# Mutating a minibinder against an Acinetobacter tetratricopeptide repeat protein

Target, a tetratricopeptide repeat protein from Acinetobacter: YIRDEILGNYYFYKRDFNNAIHFFKKVLKSDPNAKLSRYHYLSGIGYERLKKYDDAFAHYVESIDIDPIFVDPYIDLGGMLGKLHEYEKAAKCYRDAIKITPNDITLYLNLKMVLQKMNLSSVENQNELKNIENEIKRLEVLGIKAPPMNNW

Starting binder: MTDREIIELLADVLTEDGDDDRAAARELFEAAAEAFEAGDDEGVRDYLDEAVDLQIAARRLRFFS

Computed backbone of the complex, before any changes:
């Protein structure tokens, strides 16, 4: 309940993902009306850091199912899938995130990187890449710039 | 886990050798500890939510490699 939530968040901050997941499971079991999407998402991060990718995927998807406009699980799922060379699935995650937050330049930059790793002889992929590059330029003209890379 | 043990855990965040990019989150954990000692459950939840939101926002800046 509140104590399990405190401990889960504390251990997550400390990057002790085994303990964080343990307490997030307690929160998810004990409060069906709580921030279930958030704690599925944080569990997804924890499992990904532990290289338990099937569990991470399941938790990210559950977070999305509970709250389809919570953008963060789309972003992290896309990143994980990109690292696993699942580029078409990663691109879908970033496209869905862009629909939620269309002025987030990092989503376009991540999608561009994924598209560049896909089959560039595809006309569809080349056209999308060009459109994404135009969106990046538009956002830069508006003064929206990519932040420094996070060392997390 | 006792309330005192929880307070000690939250206070441990204050001495963590740190990622300076998370200094605002550290301050929010400190505020959560103070709210917890005061019995202010709503305050604890609000500060923790904001601290975790900052950590989540920092992850959004990550590019995959």
């Amino acid at each position: 309940y509140i104590r399990d939530e405190i401990l889960g968040n504390y251990y997550f901050y400390k990057r002790d993902f085994n303990n964080a997941i343990h307490f997030f499971k307690k929160v998810l079991k004990s409060d069906p009306n709580a921030k279930l999407s958030r704690y599925h998402y944080l569990s997804g991060i924890g499992y990904e850091r532990l290289k338990k990718y099937d569990d991470a995927f399941a938790h990210y998807v559950e977070s999305i199912d509970i709250d389809p406009i919570f953008v963060d699980p789309y972003i992290d799922l896309g990143g994980m899938l990109g690292k696993l060379h699942e580029y078409e699935k990663a691109a879908k995650c970033y496209r869905d995130a862009i629909k939620i937050t269309p002025n987030d330049i990092t989503l376009y930059l991540n999608l561009k990187m994924v598209l560049q790793k896909m089959n560039l002889s595809s006309v569809e992929n080349q056209n999308e890449l060009k459109n994404i590059e135009n969106e990046i330029k538009r956002l830069e003209v508006l003064g929206i710039k990519a932040p420094p890379m996070n060392n997390w | 886990m006792t309330d005192r043990e929880i307070i000690e855990l939250l206070a441990d965040v204050l001495t963590e050798d740190g990622d300076d990019d998370r200094a605002a989150a550290r301050e929010l954990f400190e505020a959560a500890a103070e709210a917890f000692e005061a019995g202010d459950d709503e305050g604890v939840r609000d500060y923790l939510d904001e601290a975790v939101d900052l950590q989540i926002a920092a992850r959004r800046l990550r590019f995959f490699s």

All structures and effects described here are computed predictions, plausible but not verified by experiment.

## Binder helix 3 and the loop after helix 1

Problem: What does Val52Ser do to the starting binder?

Solution: It is predicted to improve binding and becomes the running best. Valine lay against target Asn9 and Arg38. Serine touches target Phe12 and hydrogen-bonds to Arg38, suggesting that a small polar side chain suits this partly polar spot.

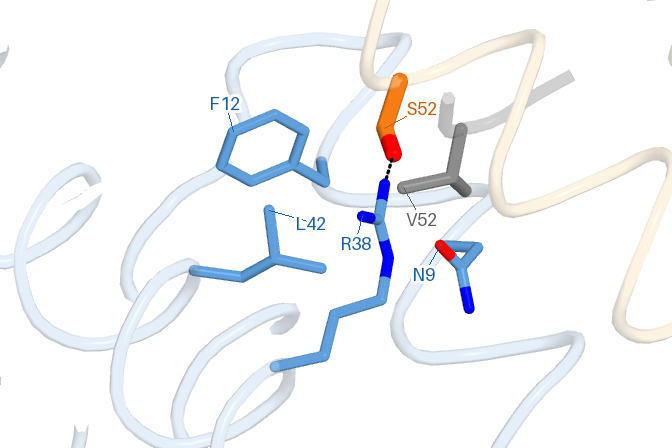
Val52Ser with target Asn9, Phe12, Arg38 and Leu42; the old side chain is gray, the new one orange and the target's residues blue. Dashes in these pictures mark polar contacts in a single prediction; the text counts only contacts that most of the models share.

Problem: How does Leu14Arg + Gln55Thr + Arg59Met + Phe63Asp compare with the running best?

Solution: The modelled interaction gets stronger, and all four mutations are kept. The binder repositions. Arg59 formed salt bridges with target Glu48 and Asp76 but sat near the positive Arg49; methionine nestles among target Phe12, Arg15, Phe17 and Arg49. Residue 63 trades target Gly79, Gly82 and Val114 for a salt bridge with Arg49.

Thr55 retains target Phe12 and Tyr13 but loses glutamine's hydrogen bonds, and loop residue 14 makes no lasting contact. Binder Ser52 now hydrogen-bonds to target Asn9 instead of Arg38. Better charge matching around Arg49 may help, though no mutation is isolated.

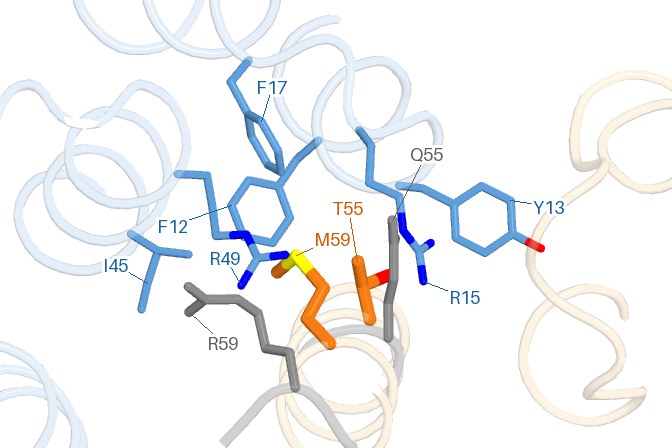
Arg59Met and Gln55Thr with target Phe12, Tyr13, Arg15, Phe17, Ile45 and Arg49, the old binder laid onto the new pose.

## Binder helices 2 and 3

Problem: What follows from Arg22Leu + Ala51Ile?

Solution: Predicted affinity is higher, and both mutations join the running best. Neither original residue engaged the target, whereas Leu22 in helix 2 and Ile51 in helix 3 both reach target Tyr13. Covering its ring with hydrophobic side chains plausibly explains the gain.

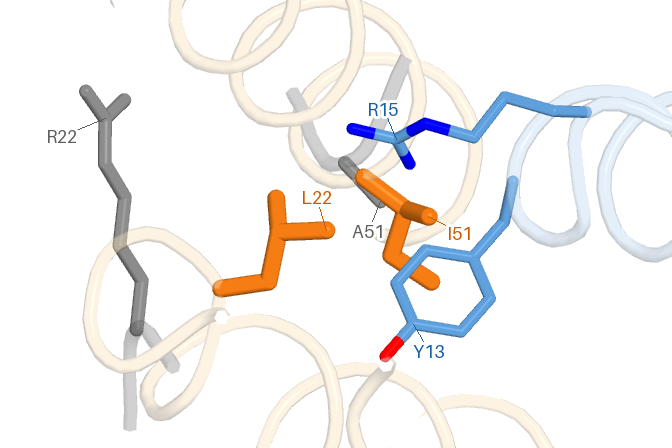
Arg22Leu and Ala51Ile with target Tyr13 and Arg15.

Problem: What is the effect of Ala24Leu in helix 2?

Solution: It is predicted to be neutral and is not kept. Neither side chain reaches the target.

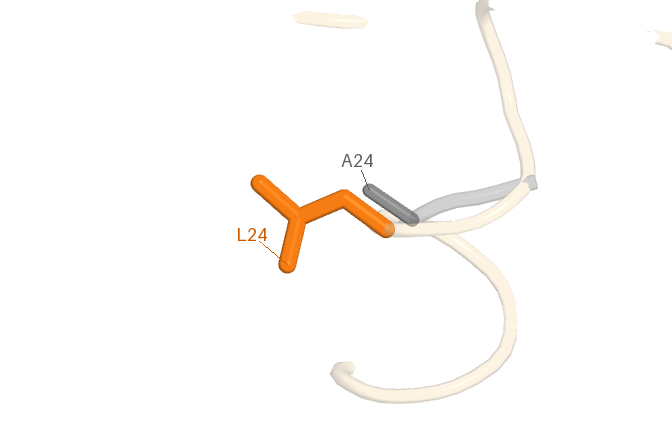
Ala24Leu, with no target residue close enough to draw.

Problem: How does Ile51Val fare?

Solution: Predicted binding is about the same, so Ile51 stays. Valine still touches target Tyr13, although binder Leu48 loses target Glu5. Either branched hydrophobic residue seems adequate.

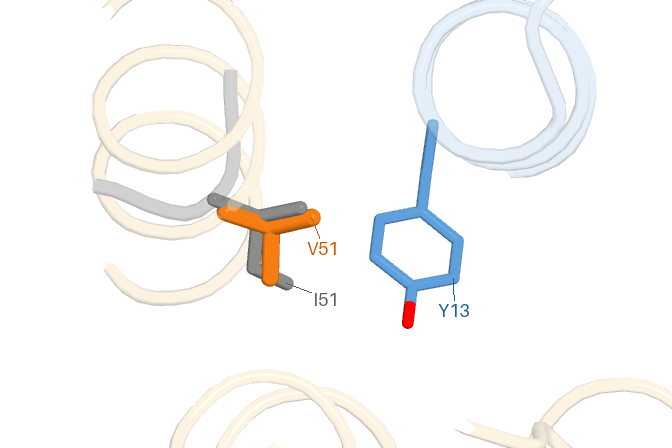
Ile51Val with target Tyr13.

Problem: What does Leu54Ala + Met59Arg do?

Solution: This mutant is predicted to impair binding and is discarded. Residue 54 is off the interface either way. In a changed pose, Arg59 gives up target Phe12 and Phe17 for Ile45 and Trp152, forming salt bridges with Glu48 and Asp76 while near the positive Arg49. Binder Ser52 and Thr55 also lose Phe12. The salt bridges apparently cannot repay the lost packing and possible repulsion.

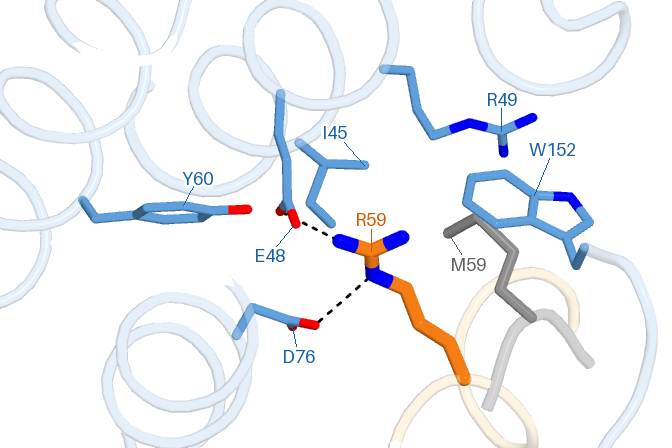
Met59Arg with target Ile45, Glu48, Arg49, Tyr60, Asp76 and Trp152, the old binder laid onto the new pose.

## The rim of the interface

Problem: What happens with Glu16Arg, in the loop after helix 1?

Solution: Predicted affinity is essentially unchanged, and Glu16 stays. Glutamate only grazed target Tyr13 and Lys14, and arginine finds no stable partner, so charge here seems to matter little.

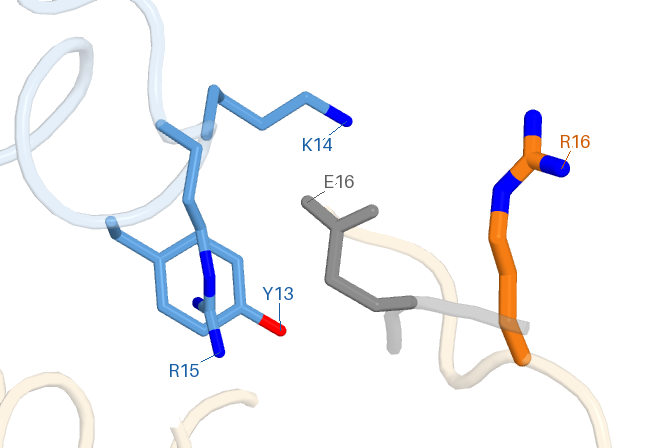
Glu16Arg with target Tyr13, Lys14 and Arg15.

Problem: What does Arg62Glu + Phe64Ala do at the end of helix 3?

Solution: The modelled interface improves, and both mutations are carried forward. Arg62 sat near the equally positive target Arg15, with which glutamate forms a salt bridge. Phe64 rested against target Pro148, Met149 and Asn150, while alanine only brushes Met149 and Asn151. Turning repulsion into attraction is the likelier cause, but the mutations were not tested separately.

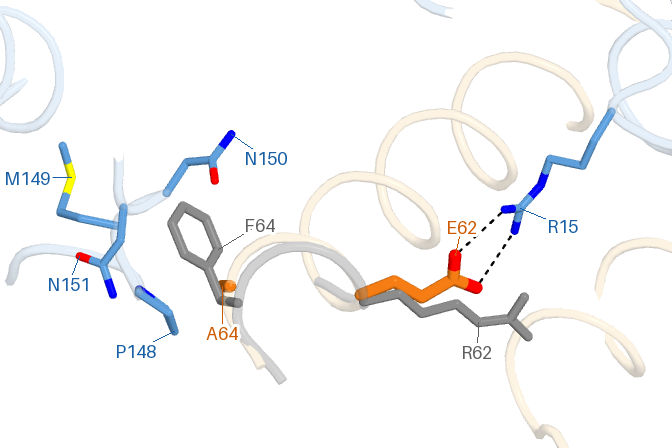
Phe64Ala and Arg62Glu with target Arg15, Pro148, Met149, Asn150 and Asn151.

## Across the binder's helices and loop

Problem: How does Ala11Arg + Glu42Asp compare?

Solution: The pair is predicted to be neutral and is left out. These positions, in helices 1 and 3, stay clear of the target. Binder Leu22 loses target Tyr13 without evident cost.

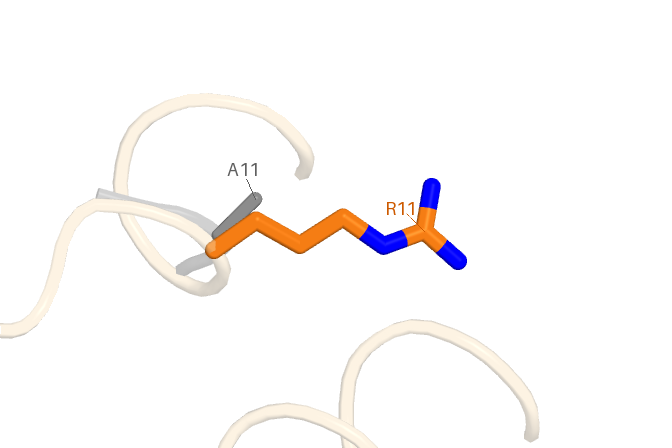
Ala11Arg, with no target residue close enough to draw.

Problem: What comes of Leu10Gly + Leu22Glu + Leu48Gln + Asp63Ser?

Solution: The modelled interaction gets weaker, so the running best stands. Gly10 loses leucine's contact with target Ile6, and glycine may also loosen helix 1. Glu22 only skims target Tyr13, which binder Ile51 also loses. Gln48 keeps target Ile6 and Asn9 but not Glu5, and Ser63 gives up the salt bridge with target Arg49. Any of these losses could contribute, and new polar bonds from binder Asp12 and Ser52 do not compensate.

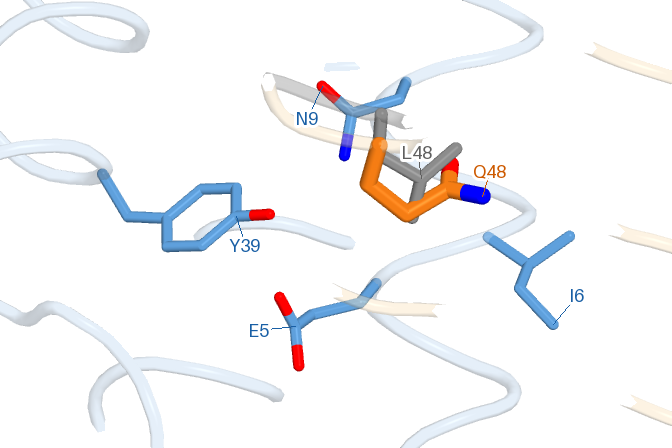
Leu48Gln with target Glu5, Ile6, Asn9 and Tyr39.

Problem: What is the effect of Gly43Ser in helix 3?

Solution: The modelled interaction is about as strong, and Gly43 remains. Neither residue engages the target.

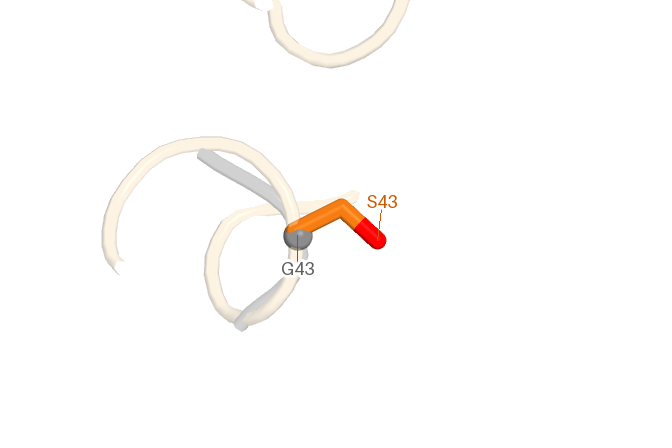
Gly43Ser, with no target residue close enough to draw.

Problem: How does Asp17Thr + Leu61Ala fare?

Solution: Predicted affinity holds level, and neither mutation is kept. Loop residue 17 and helix 3 residue 61 lack persistent target contacts before and after.

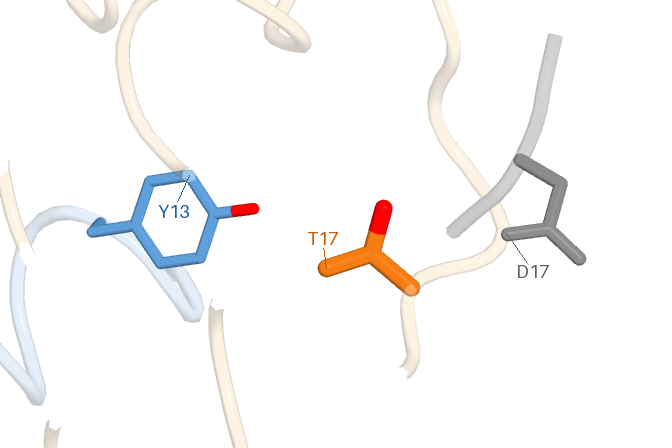
Asp17Thr with target Tyr13, the old binder laid onto the new pose.

Problem: What does Glu30Gly + Leu54Ala do?

Solution: It is predicted to be neutral, leaving the running best in place. Both positions, in helices 2 and 3, lie outside the interface. That Ala54 is tolerated here points to Met59Arg as the damaging part of their earlier pairing.

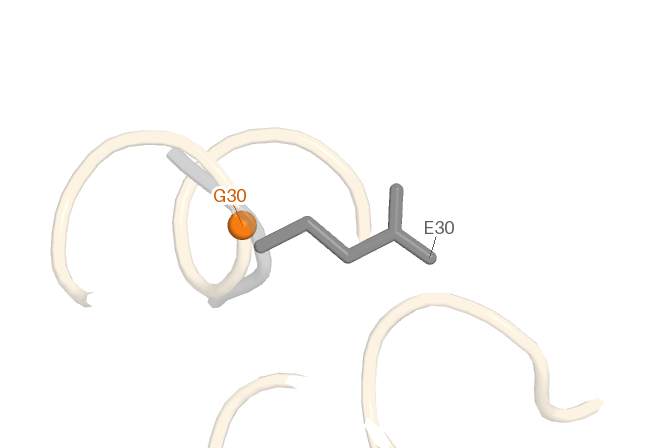
Glu30Gly, with no target residue close enough to draw.

## Helix 3 and its surroundings

Problem: What follows from Thr15Ser + Glu50Arg + Thr55Leu + Met59Phe?

Solution: The modelled interface deteriorates, and the mutant is dropped. Residues 15 and 50 touch no target residue. Leu55 keeps target Phe12 and Tyr13, while Phe59 keeps methionine's partners and adds target Ile45, which binder Ile56 loses. Binder Glu62 and Asp63 even gain salt bridges, with target Arg49 and Lys83 respectively. The contacts do not explain the decline, though crowding by bulkier side chains is possible.

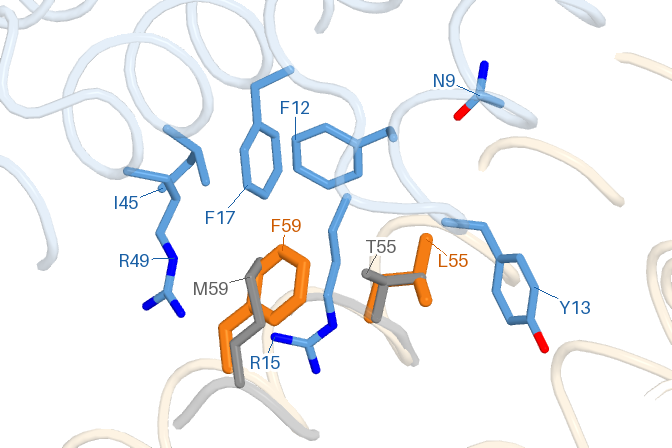
Met59Phe and Thr55Leu with target Asn9, Phe12, Tyr13, Arg15, Phe17, Ile45 and Arg49.

Problem: What happens with Asp19Asn + Ala57Arg?

Solution: Predicted binding is much as before, and neither is adopted. Neither the loop position nor the helix 3 position holds a target contact, whatever its charge.

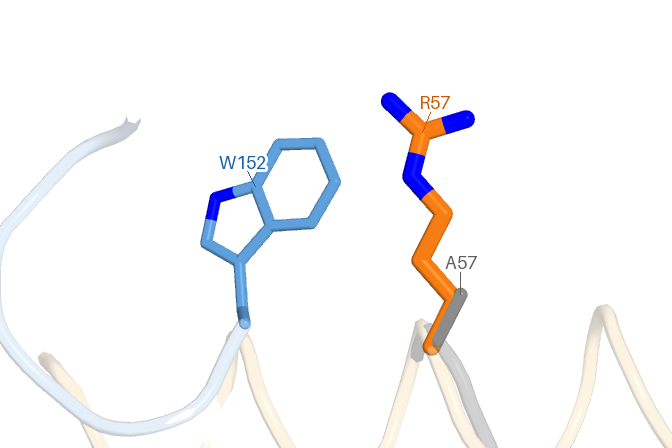
Ala57Arg with target Trp152.

Problem: How does Leu22Arg + Glu34Asp + Thr55Leu + Met59Arg compare?

Solution: Predicted affinity is lower, and the mutant is set aside. Arg22 still touches target Tyr13 and hydrogen-bonds to its backbone, but lies near the positive Arg15. Arg59 pairs with target Asp76, yet again loses Phe12 and Phe17 and sits beside Arg49. Leu55 keeps threonine's partners, and residue 34 remains off the interface. Binder Ala25 and Ile51 lose target Tyr13, and Ser52 its bond to target Asn9. Repulsion and disturbed packing are plausible causes, but no single mutation can be blamed.

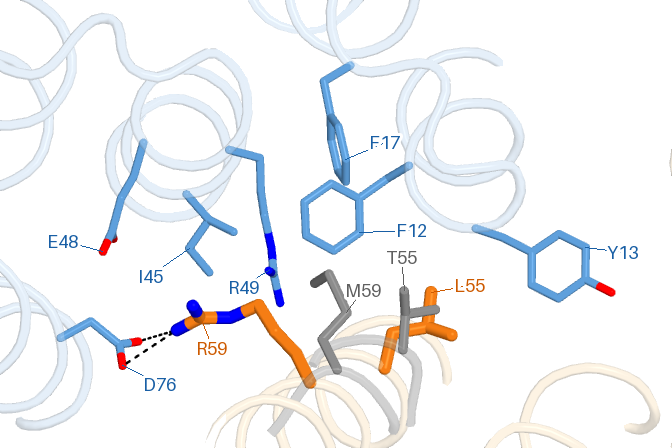
Met59Arg and Thr55Leu with target Phe12, Tyr13, Phe17, Ile45, Glu48, Arg49 and Asp76.

## What the target wants from a binder

The overall best design carries Leu14Arg + Arg22Leu + Ala51Ile + Val52Ser + Gln55Thr + Arg59Met + Arg62Glu + Phe63Asp + Phe64Ala. It is predicted to bind far better than the start, with a confidently modelled interface.

Final binder: MTDREIIELLADVRTEDGDDDLAAARELFEAAAEAFEAGDDEGVRDYLDEISDLTIAAMRLEDAS

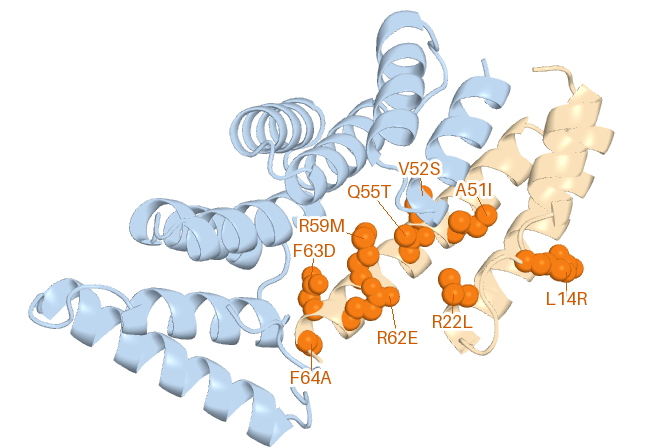
The whole final complex, with the target pale blue, the binder pale orange and side chains that differ from the start as orange spheres.

The predictions favor hydrophobic cover for target Ile2, Ile6, Tyr10 and Tyr13. Binder Ile6, Leu10, Phe36, Val44 and Leu48 surround target Ile6, while binder Val13, Leu22, Phe29 and isoleucine or valine at 51 meet target Tyr13. Beside target Phe12, the favored binder residues are a small, polar Ser52, a compact Thr55 and a flexible, uncharged Met59. Only the serine's benefit was shown in isolation.

The models also favor acidic partners for the target's arginines: binder Asp3 for Arg3, Asp49 and Asp53 for Arg38, Glu62 for Arg15 and Asp63 for Arg49. Binder Arg45 and Arg60 answer the acidic target Glu5 and Asp76.

On evidence from combined mutations, the predictions argue against arginine at binder positions 22, 59 and 62, bulkier residues at 55 and 59 together, and stripping away the interface leucines along with Asp63. Mutations confined to positions away from the target bring no predicted gain.